Designing an antibody Fv against a HicB-like antitoxin

The target, a HicB-like antitoxin domain-containing protein from Peptostreptococcus russellii: MNGASRAYPTILKKTESGYSVFVPDLNIEKEGRDIASALSIVKESIKKMVLKCNKEGIKIPYPHSKKFEHNKDDILTLVEINFKDLMS

The starting Fv: VH: EVQLQQSGAELVKPGASVKISCKASGYTYKYYSMNWVKQSRGKSLEWIGYIVLDDDTTNYNQRFKGKATLTVDKSSSTAYIQLNSLTSEDSAVYYCARQERFSDSGMRYWGQGTSVTVSS VL: DIVMTQTTSSLSASLGDRVTISCRASQDVSDDLNWYQQKPDGTVKLLLYYADKLQSGVPSRFSGSGSGTDYSLTISNLEPEDIATYYCQQDDLVPYTFGGGTKLEIK

A model of the two together, with the target as the first chain:
Amino acid sequence: MNGASRAYPTILKKTESGYSVFVPDLNIEKEGRDIASALSIVKESIKKMVLKCNKEGIKIPYPHSKKFEHNKDDILTLVEINFKDLMS
Amino acid sequence: EVQLQQSGAELVKPGASVKISCKASGYTYKYYSMNWVKQSRGKSLEWIGYIVLDDDTTNYNQRFKGKATLTVDKSSSTAYIQLNSLTSEDSAVYYCARQERFSDSGMRYWGQGTSVTVSS
Amino acid sequence: DIVMTQTTSSLSASLGDRVTISCRASQDVSDDLNWYQQKPDGTVKLLLYYADKLQSGVPSRFSGSGSGTDYSLTISNLEPEDIATYYCQQDDLVPYTFGGGTKLEIK
């Protein structure tokens, strides 16, 4: 296993119009009409951010959040980004 | 509730240096860069560079290397630009503008601008 | 460096008009294109980011379009408060660069 892949803790919360999706380690928040679209939108946002940070020499935060505020109806998951595939 | 407050206008002689401050309200370094932008009278906006507020990583427009130095004091939530060896070409308004690094947001918050006048 | 060109430096229009301000990049900027408004007193604010995303608090009469190298800002139903200079700016590649600006006057 190499260091080219990271999995970011991700929180989904129900909203009036669908779901909000928040990635604490990156402070990224997006919204989708359903869970699948919210996760797809945030995954694309992370990919774009990684490419942009790489172009500018900016460090990308490692996933390290273990405690974050959530309600019992919140969905906790991981979003995986493979940097090797993204950088090729 | 982000406010960027810049230091006041400067009237200085050629060859001097100035240091302009940009104080941010609210405290979250981790996700932000502070950009600095120059505008000479009657001209467009020109990007000088940015500093990543968390770890002090800088990117400069090559035109301003040696002229400008960007720093941040985390204890006071204040970013600085120092301009050295001033000439009349450095007379301008200087803005700070904060940008999120991990989101597609542009330069969301701008300071009010600081006028620098270099006169003989 | 990516050169951002706003060929119209000054534009005059009437209240209620619809105007479009053009911006061309010297290379593809992948929608990393922002629009700023600078009022006569020098204050600057973000209007649009990522080509067509409206910044919070900006009226919906402002809209953005374009892709690749060609981008536009459209202002519908001009109001007196829209007297300003409008700048496009790319943040795709360092150094970040601005267009020359388009000054909007209301006659």

Binder residues are marked HC (heavy chain) or LC (light chain) and numbered sequentially along each chain; unmarked residues are the target's. All structures and outcomes here are computed rather than measured, and real binding may differ.

The site includes a helical stretch presenting Lys48, Lys52, Lys55 and Glu56, and a nonpolar surface formed by Leu26, Ile28, Met49, Cys53, Ile58 and Pro61. Initially, HC Phe102 lies on that surface, several binder aspartates pair with the lysines, and HC Tyr50, HC Arg101 and LC Tyr96 converge on Glu56.

The first variant, LC Asp92Tyr/LC Tyr96Trp, is predicted to destabilize the complex greatly. Originally, LC Asp92 forms a salt bridge with Lys55 and LC Tyr96 hydrogen-bonds to Glu56. Removing the charge and enlarging the ring plausibly disrupts both, but the model cannot place this variant reliably, so its contacts are unknown.

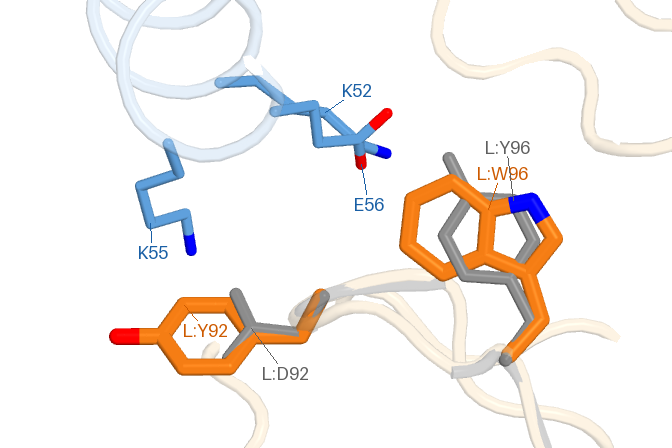
LC Asp92Tyr/LC Tyr96Trp laid onto the earlier pose near Lys52, Lys55 and Glu56, with old side chains gray, new ones orange and target residues blue. In every panel, a dashed line is a polar contact in that particular model; some don't hold up in repeat predictions, and the text doesn't count them.

With HC Asp54Tyr/LC Leu93Gln, predicted affinity is higher. Neither original residue has a lasting target contact. HC Tyr54 now rests against Lys59 and hydrogen-bonds to its backbone, as does neighboring HC Asp55, while LC Gln93 only grazes Lys55. The added grip on the Lys59 loop is the likelier explanation. Both substitutions carry forward.

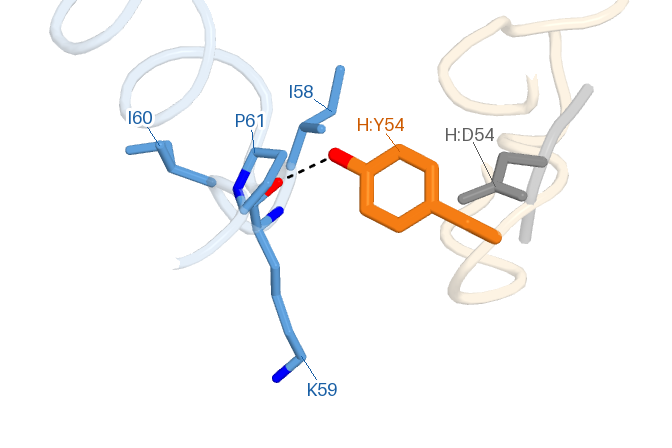
HC Asp54Tyr beside Ile58, Lys59, Ile60 and Pro61.

HC Phe102Arg/LC Tyr96Lys is far less likely to bind, by the model. The phenylalanine covers Leu26, Met49, Cys53 and Pro61; arginine reaches only Ile28. LC Lys96 fails to engage Glu56 despite their opposite charges. The binder shifts and loses both bonds to the Lys59 backbone. Flexible cations seem poor replacements for these rings.

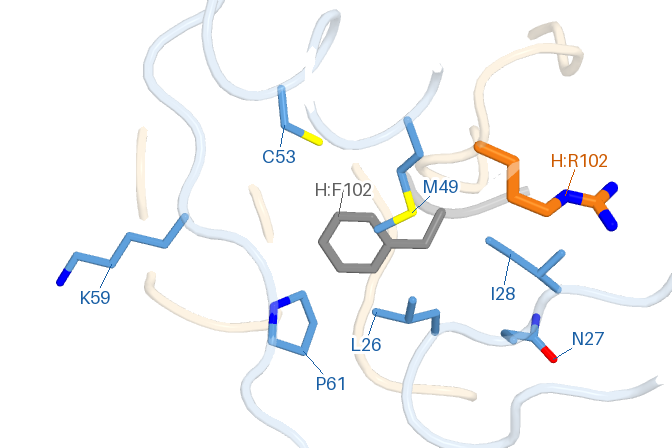
HC Phe102Arg with Leu26, Ile28, Met49, Cys53 and Pro61.

For HC Tyr54Thr/LC Tyr96Ser, predicted affinity falls sharply. Both replacements keep a hydroxyl but are probably too short to reach Lys59 and Glu56 as the tyrosines do. No dependable pose emerges to confirm this.

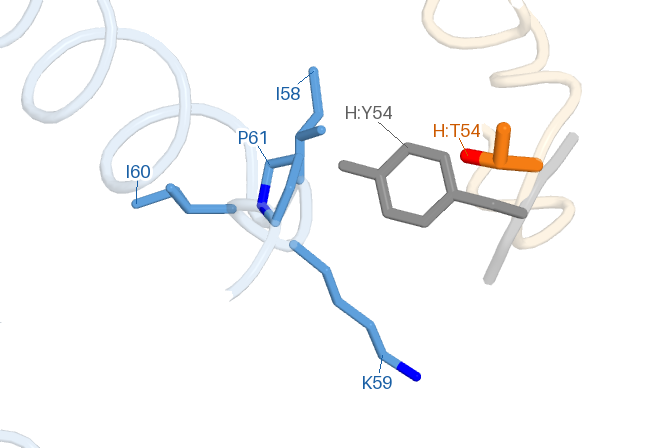
HC Tyr54Thr near Ile58, Lys59, Ile60 and Pro61.

HC Tyr50Trp/LC Ser30Pro is predicted to destabilize the complex. Tryptophan still lies against Glu56 and Ile58 but loses the tyrosine's hydrogen bond to Glu56. The bonds from HC Asn59 and HC Asp55 to the target backbone also disappear. LC position 30 makes no steady contact either way, so the heavy-chain substitution is the stronger suspect.

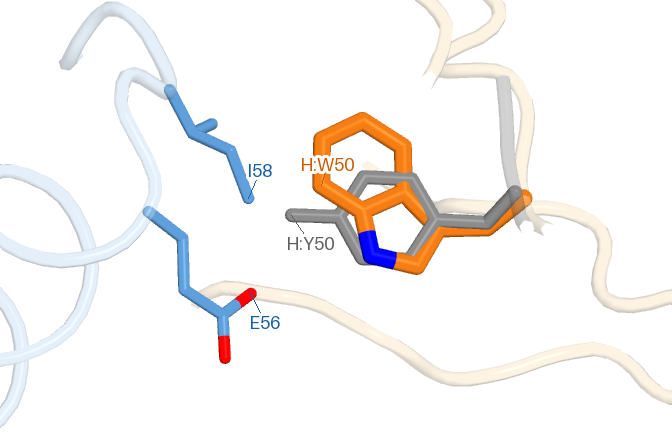
HC Tyr50Trp beside Glu56 and Ile58.

Next, HC Tyr31His/HC Tyr54Lys lowers predicted affinity. Histidine preserves the one contact HC Tyr31 has at this stage, with Pro61. HC Lys54 leaves the target, perhaps repelled by Lys59, and HC Asp55 loses its hydrogen bond too.

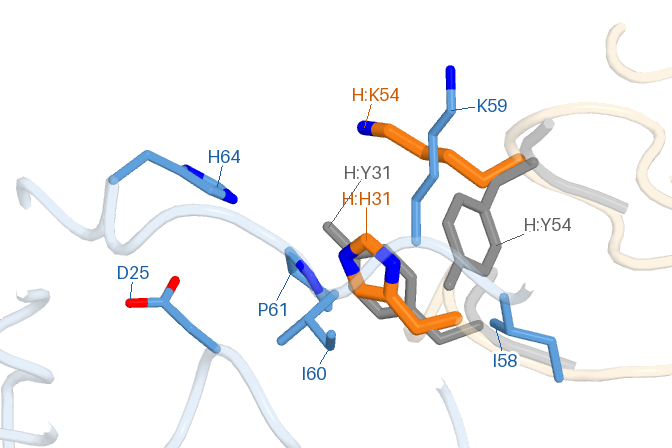
HC Tyr31His/HC Tyr54Lys near Asp25, Ile58, Lys59 and Pro61.

HC Arg101Gly/LC Asp31Asn is predicted to stabilize the complex greatly. The arginine's salt bridge with Glu56 and its contact with Ile58 go, and glycine merely brushes Asn27, Ile28 and Met49. LC position 31 stays out of contact. The binder, however, settles differently: HC Tyr29 meets Phe22, and HC Tyr31 meets Leu26 and bonds through its backbone to Asn27. HC Phe102 gives up Leu26 and Pro61, and HC Tyr54 trades its Lys59 bond for contact with Pro61.

Removing a bulky side chain may let the heavy-chain loops fit more closely, which could outweigh a salt bridge, although the two substitutions are not tested separately. This becomes the best design so far, the basis for what follows.

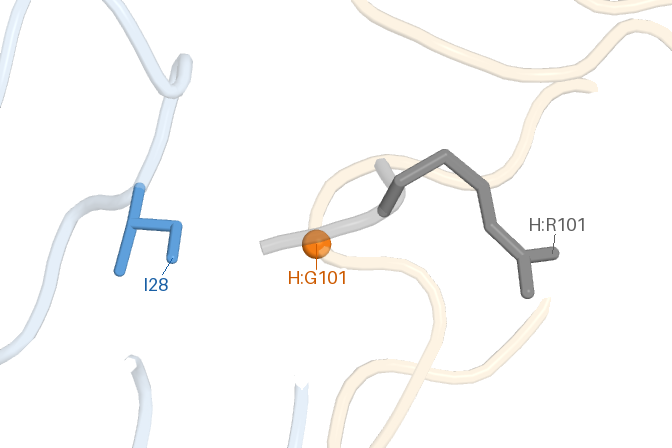
HC Arg101Gly near Ile28, with the old binder laid onto the new pose.

HC Tyr54Val/LC Tyr50Ser is less likely to bind, by the model. The tyrosines contact Pro61 and Lys48 respectively, the latter with a hydrogen bond, and neither short replacement reaches its partner. HC Asp55 also releases Lys59, and HC Glu100 leaves Asn27.

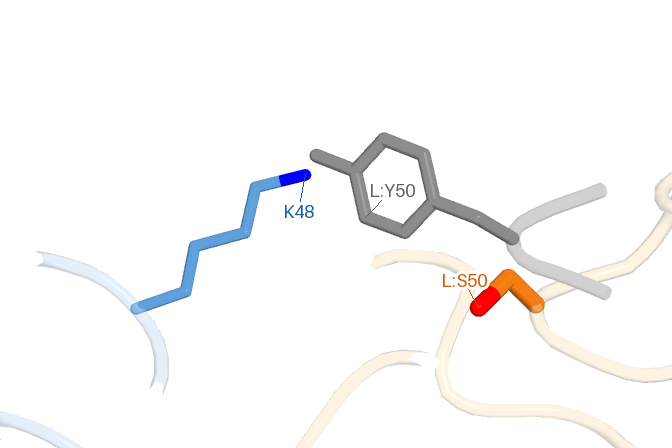
LC Tyr50Ser beside Lys48.

Predicted affinity is much lower with HC Tyr32Met/HC Ser103Arg. HC Tyr32 only skims Asn27, and methionine loses even that. HC Ser103 fits against Lys48 and Lys52 while hydrogen-bonding to the Met49 backbone. Arginine still touches Lys48 and Met49 but lacks that bond and brings a bulky cation between two lysines, a likely penalty. HC Tyr31 also loses its bonds to Asn27 and Lys59.

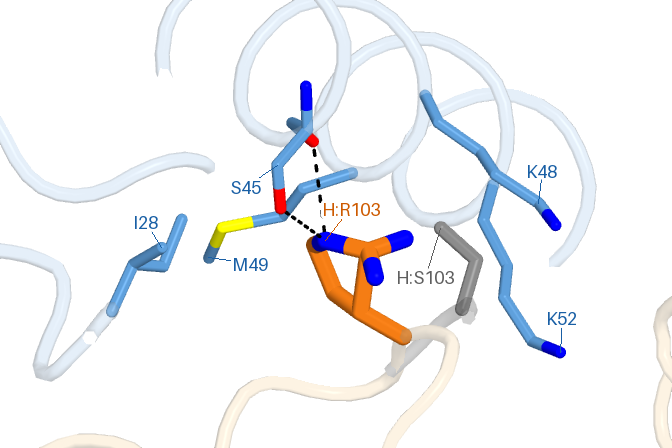
HC Ser103Arg among Ser45, Lys48, Met49 and Lys52.

HC Tyr31Gln/HC Asp55Trp strongly destabilizes the predicted complex. By now HC Tyr31 spans Leu26, Ile58 and Pro61 and bonds to Asn27 and Lys59. Glutamine bonds to the Leu26 and Asn27 backbone and touches Met49, while tryptophan abandons the aspartate's Lys59 contacts for the nonpolar surface. The binder moves, pulling HC Val52 off Ile58 and HC Tyr54 off Pro61. The new packing apparently cannot repay what it displaces.

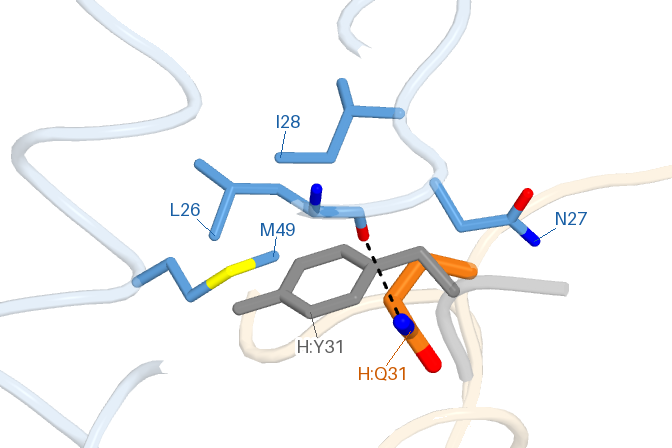
HC Tyr31Gln near Leu26, Asn27, Ile28 and Met49, with the old binder laid onto the new pose.

With HC Phe102Arg/LC Tyr49Asp, the model makes binding less likely. In this pose arginine retains the phenylalanine's contacts with Met49, Cys53 and Ile58 and adds a salt bridge to Glu56, but loses the backbone bond to Lys52. The framework substitution removes only a faint contact with Lys30, though HC Asp104 also loses its backbone bond there. Placing charge against nonpolar residues may cost more than the salt bridge returns.

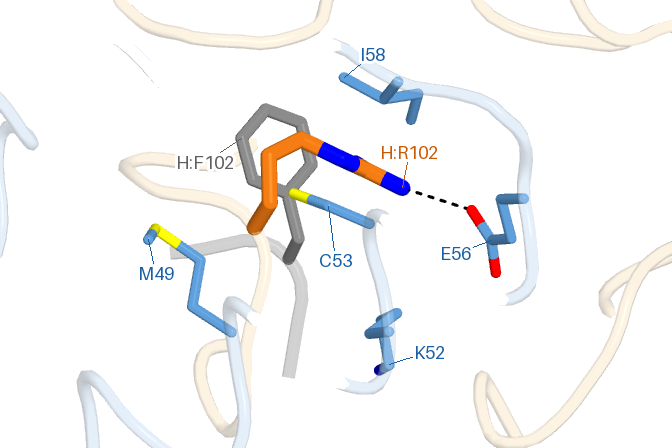
HC Phe102Arg with Met49, Lys52, Cys53, Glu56 and Ile58.

HC Tyr29Arg/LC Tyr96Lys brings a large drop in predicted affinity. Arginine keeps the contacts with Phe22 and Asn27 and adds a hydrogen bond to Asn27. LC Tyr96, however, packs against and hydrogen-bonds to both Lys52 and Glu56, whereas lysine holds neither. That loss is the more obvious cause, echoing the earlier LC position 96 variants.

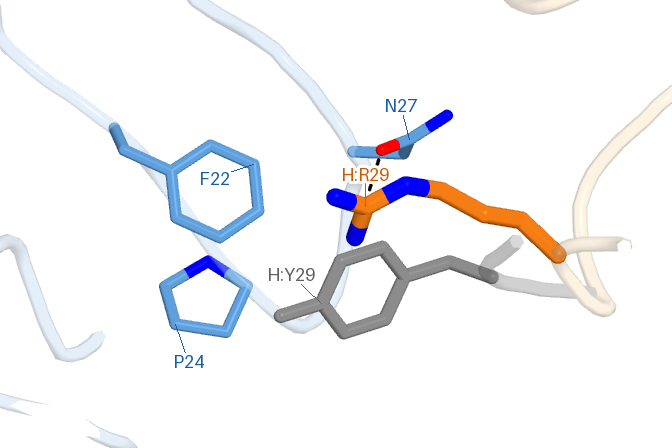
HC Tyr29Arg beside Phe22, Pro24 and Asn27.

The variant HC Tyr29Ser/HC Tyr54Thr is predicted to destabilize the complex. Serine keeps Asn27 but loses Phe22, and threonine loses Pro61. HC Tyr31 slips from Ile58 and Lys59 toward Asp25. Smaller side chains seem unable to hold these edges of the site.

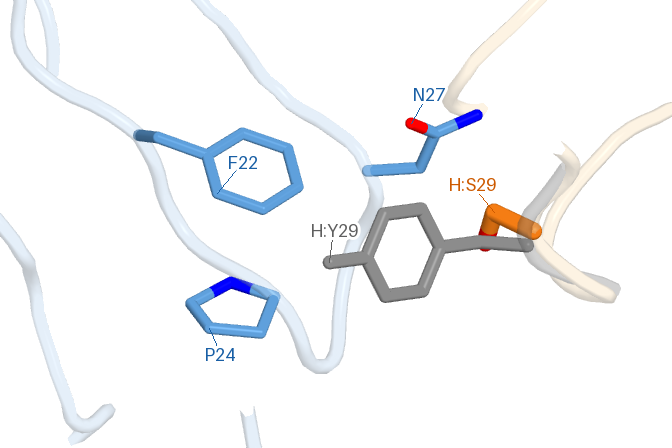
HC Tyr29Ser near Phe22, Pro24 and Asn27.

For HC Tyr54Leu/HC Glu100Gln, predicted affinity is lower. Firm contacts with Pro61 and Asn27, respectively, become glancing ones, while HC Asp55 leaves Lys59 and HC Thr57 leaves Ile58. Nonpolar character alone seems insufficient at HC position 54; a flat ring may suit proline better.

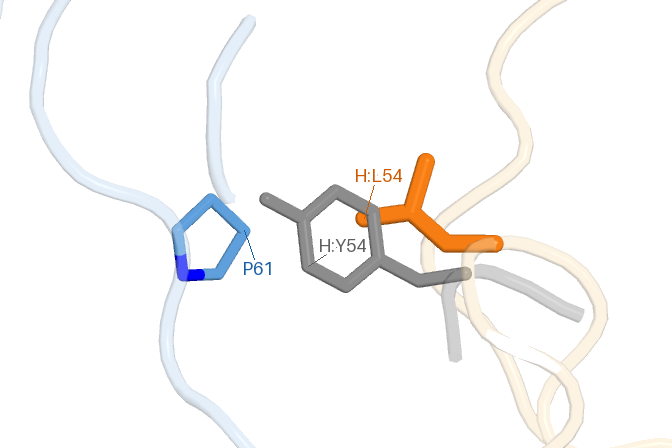
HC Tyr54Leu beside Pro61.

By the model, HC Tyr29Trp/LC Asp92Gln is less likely to bind. Tryptophan touches Asn27 but, despite being aromatic, misses Phe22. Glutamine keeps the backbone hydrogen bond to Lys55 but cannot form the aspartate's salt bridge. Either loss could contribute.

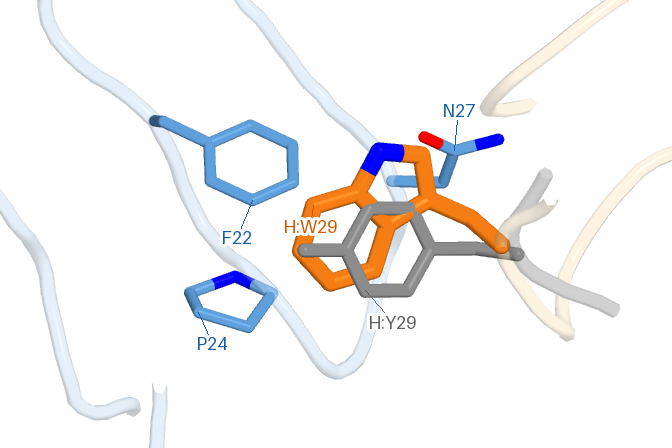
HC Tyr29Trp near Phe22, Pro24 and Asn27.

HC Tyr29Leu/HC Tyr31Ser is predicted to destabilize the complex severely. Leucine loses both Phe22 and Asn27, and serine reduces the broad HC Tyr31 network to a slight touch on Asn27. HC Asp55 and HC Thr57 also leave the Ile58–Lys59 loop, suggesting that these rings support neighboring contacts.

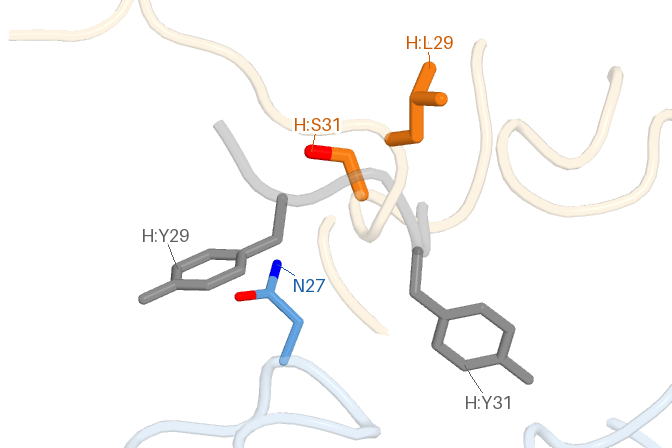
HC Tyr29Leu/HC Tyr31Ser near Asn27, with the old binder laid onto the new pose.

The best design overall carries HC Asp54Tyr/HC Arg101Gly/LC Asp31Asn/LC Leu93Gln. Its predicted affinity is far higher than at the start, and its interface is modelled with confidence.

The final sequence: VH: EVQLQQSGAELVKPGASVKISCKASGYTYKYYSMNWVKQSRGKSLEWIGYIVLYDDTTNYNQRFKGKATLTVDKSSSTAYIQLNSLTSEDSAVYYCARQEGFSDSGMRYWGQGTSVTVSS VL: DIVMTQTTSSLSASLGDRVTISCRASQDVSNDLNWYQQKPDGTVKLLLYYADKLQSGVPSRFSGSGSGTDYSLTISNLEPEDIATYYCQQDDQVPYTFGGGTKLEIK

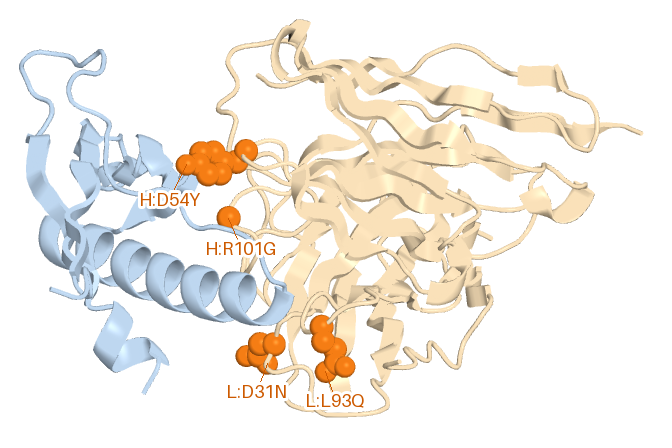
The final complex, with the target pale blue, the binder pale orange and side chains that differ from the start as orange spheres.

Because substitutions come in pairs, preferences at single positions remain inferences. The predictions favor aromatic coverage of the nonpolar surface: HC Tyr31 across Leu26, Ile58 and Pro61, and HC Phe102 on Met49, Cys53 and Ile58, flanked by HC Tyr29 on Phe22 and HC Tyr54 on Pro61. They also favor tyrosine hydroxyls along the helix, with HC Tyr50 and LC Tyr96 on Glu56 and LC Tyr50 on Lys48. Acidic side chains suit the lysines: HC Asp104 pairs with Lys30 and Lys48, LC Asp92 pairs with Lys55, and HC Asp55 holds the Lys59 backbone.

In the HC CDR3 loop, the model prefers small residues on either side of HC Phe102, namely HC Gly101 and HC Ser103. It argues against adding lysine or arginine to this lysine-rich interface, shortening the contacting tyrosines, or forcing in tryptophan where a smaller residue already makes a specific contact.